# Fitting a nanobody to a polar edge of TusD

A polar protein surface is already well served by water. A binder has to displace that water and offer something in return, without crowding its neighbours or stranding a charge. That is the problem on TusD, a subunit of a bacterial sulfurtransferase complex, where an acidic helix runs into a short loop.

Target sequence: MRLTILVQCPPQAYSDSLNALNFSAAALKRGHSIDKVFFYGDGVYTAGAQTAAAQDDKSVSELWQNFIEENSIDALVCISSATQRGIIDDERFSRTNTNNMTCLPCYRIAGLGELIDAYQQGHRLIQFH

Starting nanobody: QVQLQESGGGTVQPGGSLKLSCSAAPERTLSNYAMGWFRQAPGQEREFVAGIGRAGSYTYYADSVKGRFTISRDNAMNAVYLQMNSVKAEDTAVYYCAALRGSGPIRDLENYNYWGQGTQVTVSS

Predicted structure:
Amino acid sequence: MRLTILVQCPPQAYSDSLNALNFSAAALKRGHSIDKVFFYGDGVYTAGAQTAAAQDDKSVSELWQNFIEENSIDALVCISSATQRGIIDDERFSRTNTNNMTCLPCYRIAGLGELIDAYQQGHRLIQFH
Amino acid sequence: QVQLQESGGGTVQPGGSLKLSCSAAPERTLSNYAMGWFRQAPGQEREFVAGIGRAGSYTYYADSVKGRFTISRDNAMNAVYLQMNSVKAEDTAVYYCAALRGSGPIRDLENYNYWGQGTQVTVSS
């Protein structure tokens, strides 16, 4: 089964974001394919490069980064949601403005067209709020 | 289909260095793939050596080569490289470049869809 995972919940909504991650990992283990994971709304904060707070456990953002990188996931960030929240992929701008987050390199910023294409190809869309 | 071509193989002395390259035709952009290097010594199964993510920021190495080999990619040149330093006799093998389309652990051989024909590396004193 070919899946596209939609993540609207922010990483600070730990349980919801972790549910999305665990579902995605379980889907791979069961032999399904993940075509894309698409972050939108507050979910785009997942892709921000965070200065790690001194936490007991890895943040959900770090868990997502590891999952995406280790499994070659095509992880997308909604361009309008990212722009509204200061998530950018220009490292030069990030260095001169500490109020913005740099988008981690394992993510790519994309428009809604990528999601529409997945729907038209008949992928199963699974949404997490 | 992606046709991968390895180059740079040859004979090298123990402790020496060698750089392997992997390329594809320009119309087959490698930037869509995670890439891996694998090797097979005579009488052995093909084993993972190093892998690199689509963006080039994530790398993963087999323990036997960690600290000695470096994988890199240049998506503008449509190429992937394996810098082999401090080589040992045990590094003697045919080295294969491979591309992973889709998703799955980069270190797992079964996830790679496209393979080169291999290039021989021989470490001899």
């Amino acid at each position: 089964m070919r899946l596209t995972i939609l993540v609207q919940c922010p990483p600070q909504a730990y349980s919801d974001s972790l549910n999305a991650l665990n579902f995605s990992a379980a889907a791979l283990k069961r032999g399904h394919s993940i075509d894309k994971v698409f972050f939108y709304g507050d979910g785009v904060y997942t892709a921000g490069a965070q200065t790690a707070a001194a936490q007991d456990d890895k943040s959900v953002s770090e868990l997502w980064q590891n999952f995406i990188e280790e499994n070659s996931i095509d992880a997308l960030v909604c361009i309008s949601s990212a722009t509204q929240r200061g998530i950018i992929d220009d490292e030069r701008f990030s260095r001169t403005n500490t109020n913005n987050m740099t988008c981690l390199p394992c993510y790519r910023i994309a428009g809604l067209g990528e999601l529409i294409d997945a729907y038209q190809q008949g992928h199963r869309l699974i949404q997490f709020h | 289909q992606v046709q991968l071509q390895e180059s740079g193989g040859g004979t090298v002395q123990p402790g020496g260095s060698l750089k392997l390259s992997c390329s594809a035709a320009p119309e087959r952009t490698l930037s869509n793939y995670a890439m891996g290097w694998f090797r097979q010594a005579p009488g052995q199964e093909r084993e993972f050596v190093a892998g690199i993510g689509r963006a080039g920021s994530y790398t993963y190495y087999a323990d036997s080569v960690k600290g000695r080999f470096t994988i890199s990619r240049d998506n503008a040149m449509n190429a992937v490289y394996l810098q082999m330093n401090s080589v040992k006799a045990e590094d003697t093998a045919v080295y294969y470049c491979a591309a992973l389309r889709g998703s799955g652990p980069i270190r797992d051989l079964e996830n790679y869809n496209y393979w080169g024909q291999g290039t021989q590396v021989t470490v001899s004193s």

Every structure and binding outcome here is computed, and none has been measured. Residues are numbered sequentially along each chain, not by an antibody scheme. Each round mutates the template, meaning the best design so far. Both chains start with a proline at position 105, so watch which one is meant.

## CDR2 and CDR3 at the end of the helix

Round 1 tries S57T/P105D. Binder S57, in CDR2, rests against target P105, while the binder's own P105, in CDR3, grazes target E70 and N71. How would this variant fare against the template?

Result: Likely far worse. The model cannot place it with confidence. Bringing an aspartate near a glutamate may be costly, but the two mutations cannot be separated here.

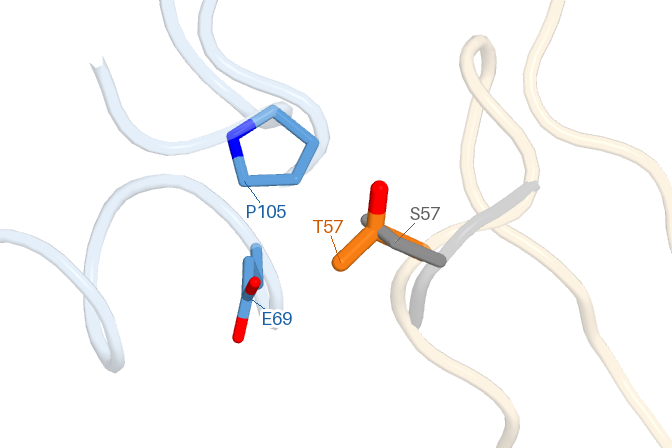
S57T laid onto the template's pose near target E69 and P105, with the old side chain gray, the new one orange and target residues blue. Only one of the repeated predictions is pictured each time, with dashes for its possible hydrogen bonds; only those that persist from model to model count as bonds in the text.

Round 2 pairs Y58F with P105D. Binder Y58, in CDR2, lies against target E69 and E70, and binder P105 skims E70 and N71. Would the variant lose grip?

Result: Yes, its predicted grip loosens. Again no reliable pose emerges. The shared P105D is a suspect, though only a suspect.

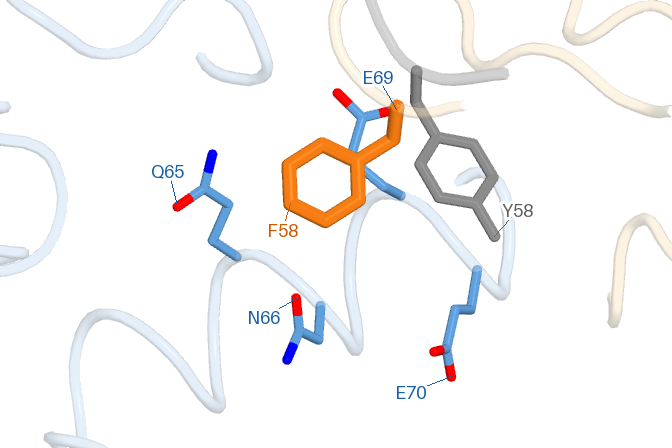
Y58F beside target Q65, N66, E69 and E70.

Round 3 brings S103R/G104R to CDR3. S103 brushes the target around I34 and S72, and G104 makes a backbone hydrogen bond with target N71. Could this cost some grip?

Result: Yes, the modelled grip loosens sharply, with no dependable pose. Arginine might seem a match for an acidic site, but two long side chains probably overfill this close approach.

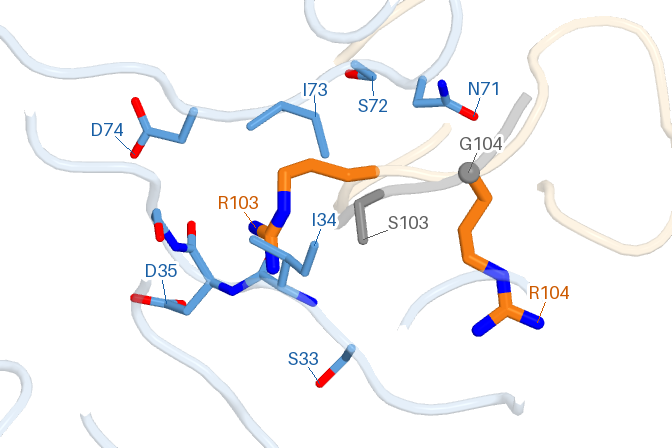
S103R/G104R laid onto the template's pose near target I34, D35, N71 and S72.

Round 4 combines S57T/Y58F, changing the binder residues that lean on target P105 and on E69 and E70, respectively. Does this reduce the hold?

Result: No, the predicted hold becomes much firmer, and this is the new template. T57 hydrogen-bonds to target E69 through both backbone and side chain, and F58 adds target N66 to its packing. The backbones of binder R54 and A55 also engage E69. R54 gives up its salt bridge to target D74 and gains a bond to the I73 backbone.

CDR2 seems to have resettled around the glutamate. Threonine's branch may steady the loop, and losing the tyrosine hydroxyl may let the ring sit closer, but neither mutation is tested alone.

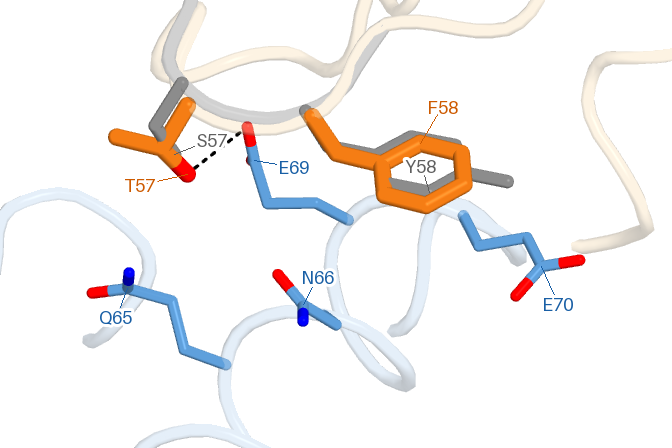
S57T/Y58F near target Q65, N66, E69 and E70, with the old binder laid onto the new pose.

Round 5 tests Y60A/P105D. Binder Y60, in CDR2, has no lasting target contact, and binder P105 only grazes E70 and N71. Is binding diminished?

Result: No, predicted binding is enhanced, and both mutations join the template. A60 still makes no steady contact. D105 sits near the like charge of target E70, while binder R107 now packs against that glutamate.

The contacts do not fully explain the gain, though removing proline might let CDR3 reposition R107. P105D also appeared in two losing variants, so its effect may depend on its company.

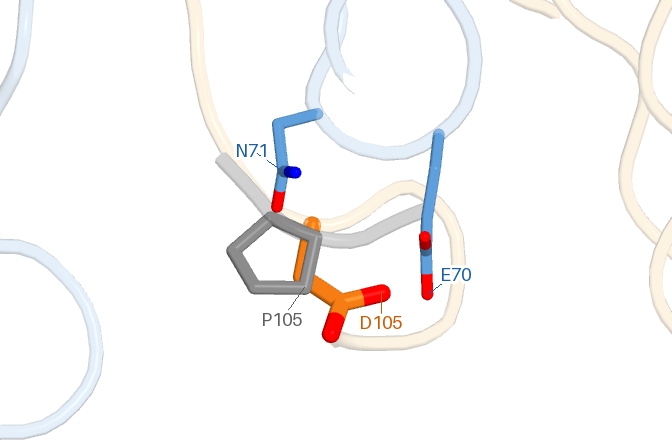
P105D beside target E70 and N71.

## The CDR2 turn and its CDR3 neighbours

Round 6 makes R54G/G56A in CDR2. Both old residues bond to target E69 through their backbones, and R54 also hydrogen-bonds to target S72 and I73. How would the variant compare with the template?

Result: Likely much worse. The bonds to E69 survive at both positions, but those to S72 and I73 vanish. Losing arginine's long reach is the most evident explanation, although A56 may contribute.

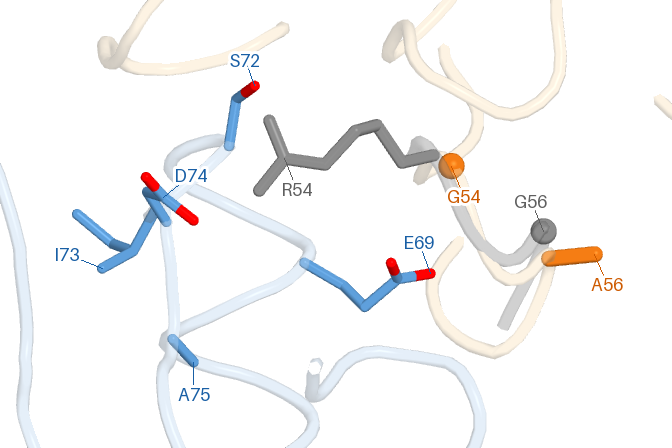
R54G/G56A near target E69, S72, I73 and D74.

Round 7 introduces A55M/F58Y. Binder A55 bonds to target E69 and nestles against target P105 and C106, while F58 covers N66, E69 and E70. Would the grip suffer?

Result: Yes, the computed grip loosens greatly. M55 hardly reaches target P105, Y58 loses N66, and the backbone bonds from binder positions 54 through 57 to E69 disappear. New contacts with target D74 and N71 do not compensate. The added bulk plausibly levers the turn off the glutamate.

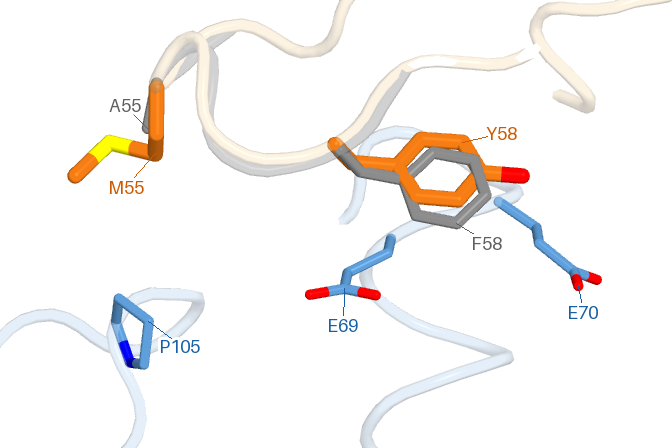
A55M/F58Y near target E69, E70 and P105, with the old binder laid onto the new pose.

Round 8 adds charges with A55R/S103D. Binder A55 touches target E69, P105 and C106, and S103 now hydrogen-bonds to the backbone of target I34. Could these cost some grip?

Result: Yes, a great deal in the prediction, which finds no trustworthy pose. Arginine may be too large for the alanine's niche, and aspartate may be repelled by nearby target D35 and D74.

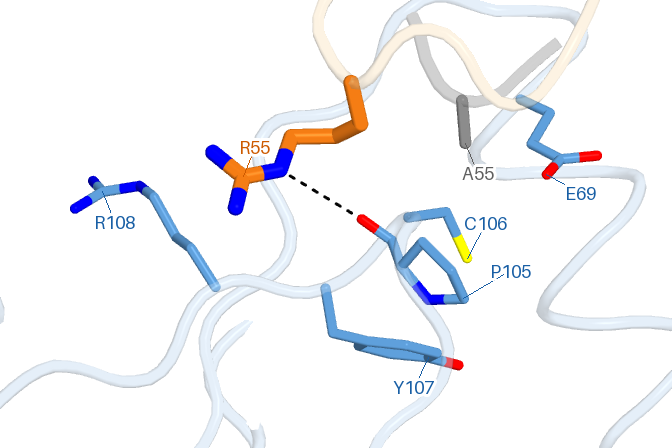
A55R beside target E69, P105, C106 and R108.

Round 9 tries G56L/S103N, replacing binder residues that bond to target E69 and I34, respectively. Is the hold reduced?

Result: Yes, the modelled hold is far weaker. N103 actually gains contacts, bonding to the backbones of target I34, D35 and D74 and packing on I73. But L56 only skims E69, and binder T57 loses its backbone bond there. Disturbing the turn apparently costs more than those extra bonds repay.

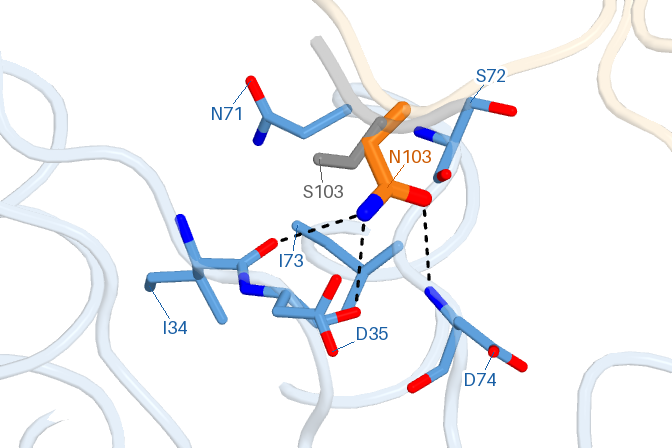
S103N among target I34, D35, I73 and D74.

Round 10 tests G56K/I106F. Binder G56 bonds to target E69, while I106, in CDR3, packs against target E70 and pairs with its backbone. Is binding diminished?

Result: Yes, predicted binding falls steeply, and the pose is unresolved. Lysine complements glutamate in charge, but the turn may need glycine's flexibility. The phenyl ring could also crowd E70.

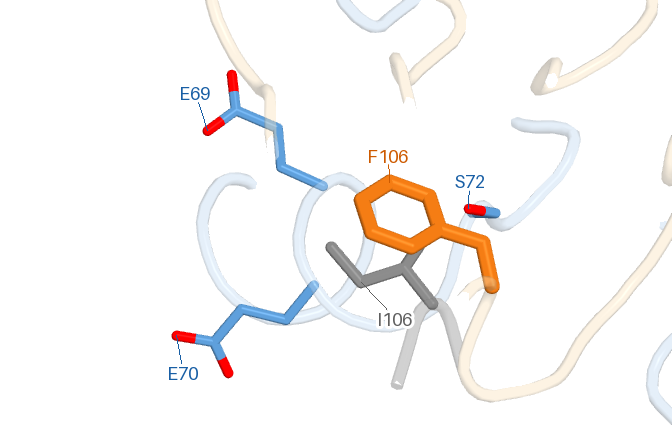
I106F near target E69, E70 and S72.

## Around the target's S72 loop

Round 11 makes G53A/S103L. Binder G53, in CDR2, lightly touches target E69, and S103 bonds to the I34 backbone. How would this pair fare?

Result: Likely far worse than the template, with no convincing placement. Leucine cannot supply serine's side-chain hydrogen bond, and even a methyl at 53 might cramp the turn.

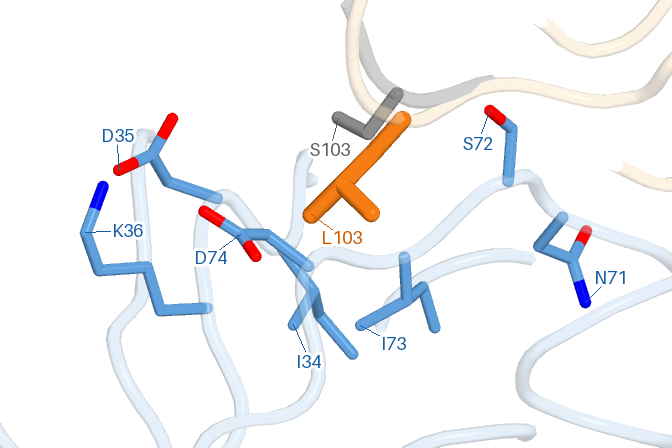
S103L laid onto the template's pose near target I34, D35, S72 and D74.

Round 12 brings R54Y/G102T. Binder R54 links target E69, S72 and I73, and G102, in CDR3, bonds to S72 through its backbone. Would the variant lose grip?

Result: Yes, it is expected to lose a lot, and no pose is well supported. Both mutations affect partners of S72. A rigid tyrosine probably cannot reproduce arginine's spread of hydrogen-bond donors.

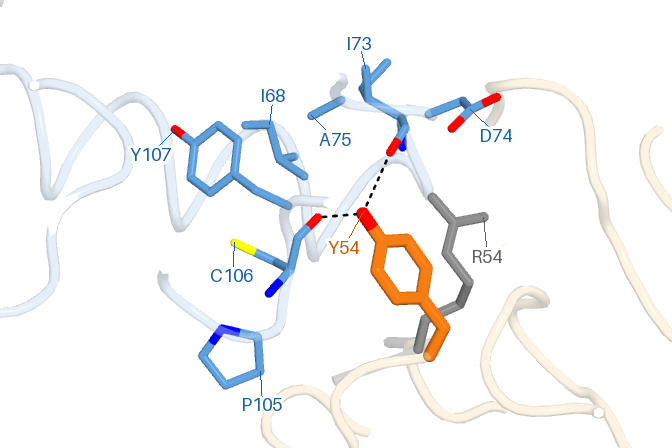
R54Y near target I73, D74, A75 and P105.

Round 13 tries G102S/I106W, at the binder positions whose backbones meet target S72 and E70. Could this cost some grip?

Result: Yes, the predicted grip loosens markedly, leaving the pose uncertain. Backbone bonds require a close approach, which a side chain at 102 or a broad indole at 106 could obstruct.

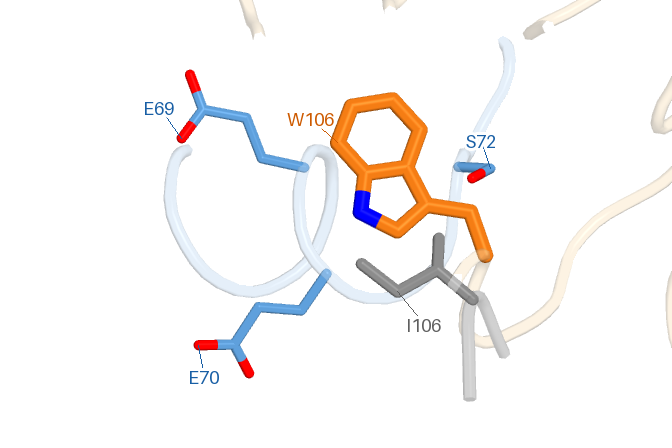
I106W near target E69, E70 and S72.

Round 14 tests R54K/A55N. Both old residues bond to target E69, with R54 also reaching S72 and I73, and A55 resting on target P105 and C106. Does the hold weaken?

Result: Yes, the computed hold is greatly reduced. K54 merely brushes S72. N55 finds the backbone of target P105, but the backbone bonds from the turn to E69 are lost. Keeping the positive charge is not enough in this pair, perhaps because the shape of arginine and the smallness of alanine both matter.

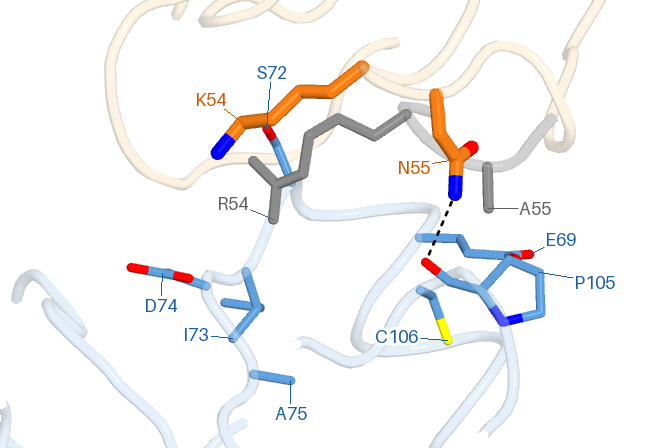
R54K/A55N near target E69, S72, I73 and P105.

Round 15 makes L100Y/S103P in CDR3. L100 lies against target S72, and S103 bonds to the I34 backbone. Is binding diminished?

Result: Yes, predicted binding is diminished, though less drastically. Y100 still packs on S72, and binder R54 gains a bond to the backbone of target C106. P103 only grazes I34, N71 and S72. Proline has no hydrogen-bond donor, which may account for the decline.

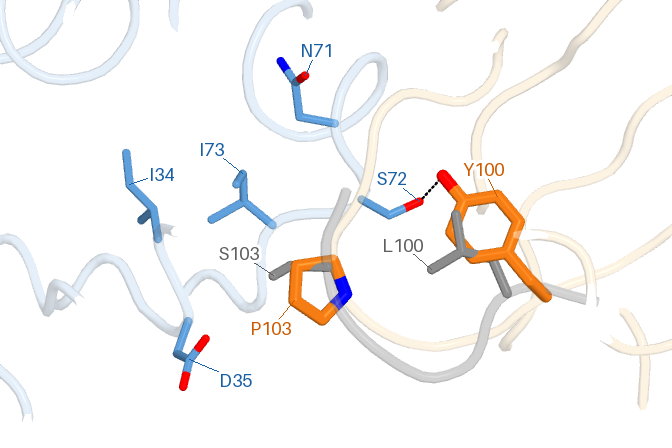
L100Y/S103P near target I34, N71, S72 and I73.

## Along target E70 and N71

Round 16 introduces F58K/D105K. Binder F58 lies across target N66, E69 and E70, and D105 sits near E70's negative charge. How would two lysines fare?

Result: Likely much worse, and the model settles on no clear pose. The charges look ideal on paper, but lysine lacks the ring's flat packing surface, and the change at 105 may unsettle CDR3.

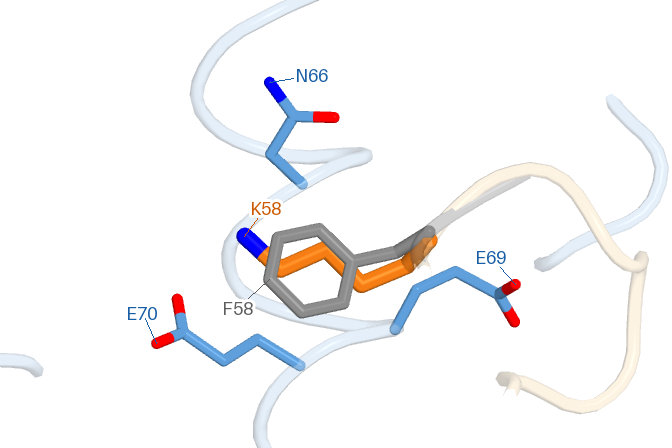
F58K laid onto the template's pose near target N66, E69 and E70.

Round 17 tries the conservative pair F58Y/I106L. Binder F58 and I106 both pack on target E70, and I106 also bonds to its backbone. Would the grip loosen?

Result: Yes, the predicted loss is large, with no reliable pose. Restoring tyrosine accompanies a loss here as in round 7, hinting that its hydroxyl fits poorly. Leucine's different branching could equally be responsible.

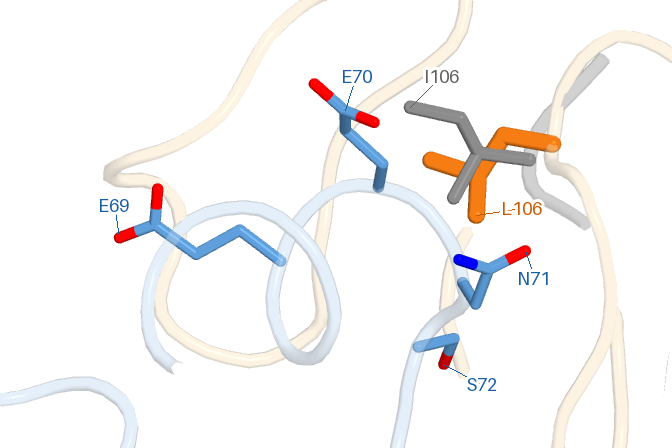
I106L near target E69, E70, N71 and S72.

Round 18 tests G102A/G104H. These binder glycines make backbone bonds to target S72 and N71, respectively. Could replacing them cost some grip?

Result: Yes, the modelled grip is far looser. H104 keeps the N71 bond, but A102 loses its bond to S72, even as binder S103 picks up contacts with S72 and I73. Position 102 is the likelier culprit, since every variant giving it a side chain does badly.

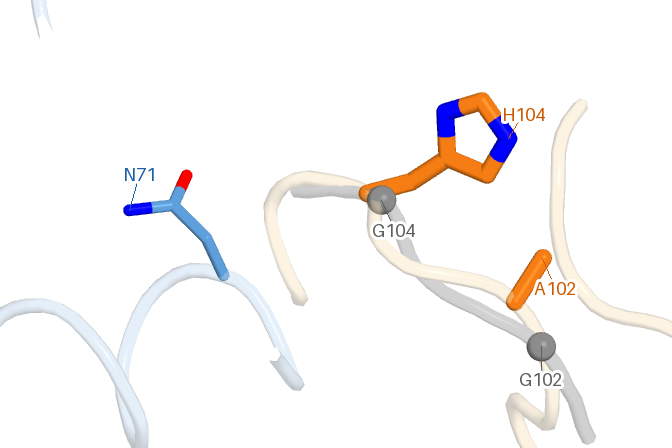
G102A/G104H beside target N71.

## What TusD wants from a binder

The best design is the round 5 template, carrying S57T/Y58F/Y60A/P105D. It is predicted to bind far better than the starting nanobody, with a moderately confident interface.

Final sequence: QVQLQESGGGTVQPGGSLKLSCSAAPERTLSNYAMGWFRQAPGQEREFVAGIGRAGTFTAYADSVKGRFTISRDNAMNAVYLQMNSVKAEDTAVYYCAALRGSGDIRDLENYNYWGQGTQVTVSS

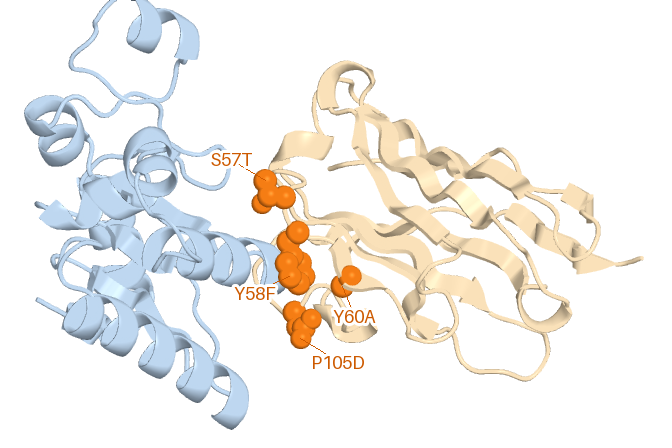
The final complex, with TusD pale blue, the nanobody pale orange and the side chains that differ from the start as orange spheres.

The predictions favor a CDR2 turn that cradles target E69 with backbone hydrogen bonds from binder positions 54 through 57. That goes with arginine at 54 to reach target S72 and I73, a small alanine at 55 against target P105 and C106, glycine at 53 and 56, and threonine at 57. Phenylalanine at 58 lies across the target helix.

In CDR3, they favor glycines at 102 and 104 close to target S72 and N71, a small hydrogen-bond donor at 103 for the I34 backbone, and leucine at 100 against S72. Isoleucine at 106 and arginine at 107 meet target E70, the latter with a salt bridge, and aspartate at 105 is tolerated beside them.

Because mutations came in pairs, these preferences are inferences. They argue against adding bulk to the tight turns, trading backbone bonds for scattered new contacts, or adding positive charge simply because the site is acidic.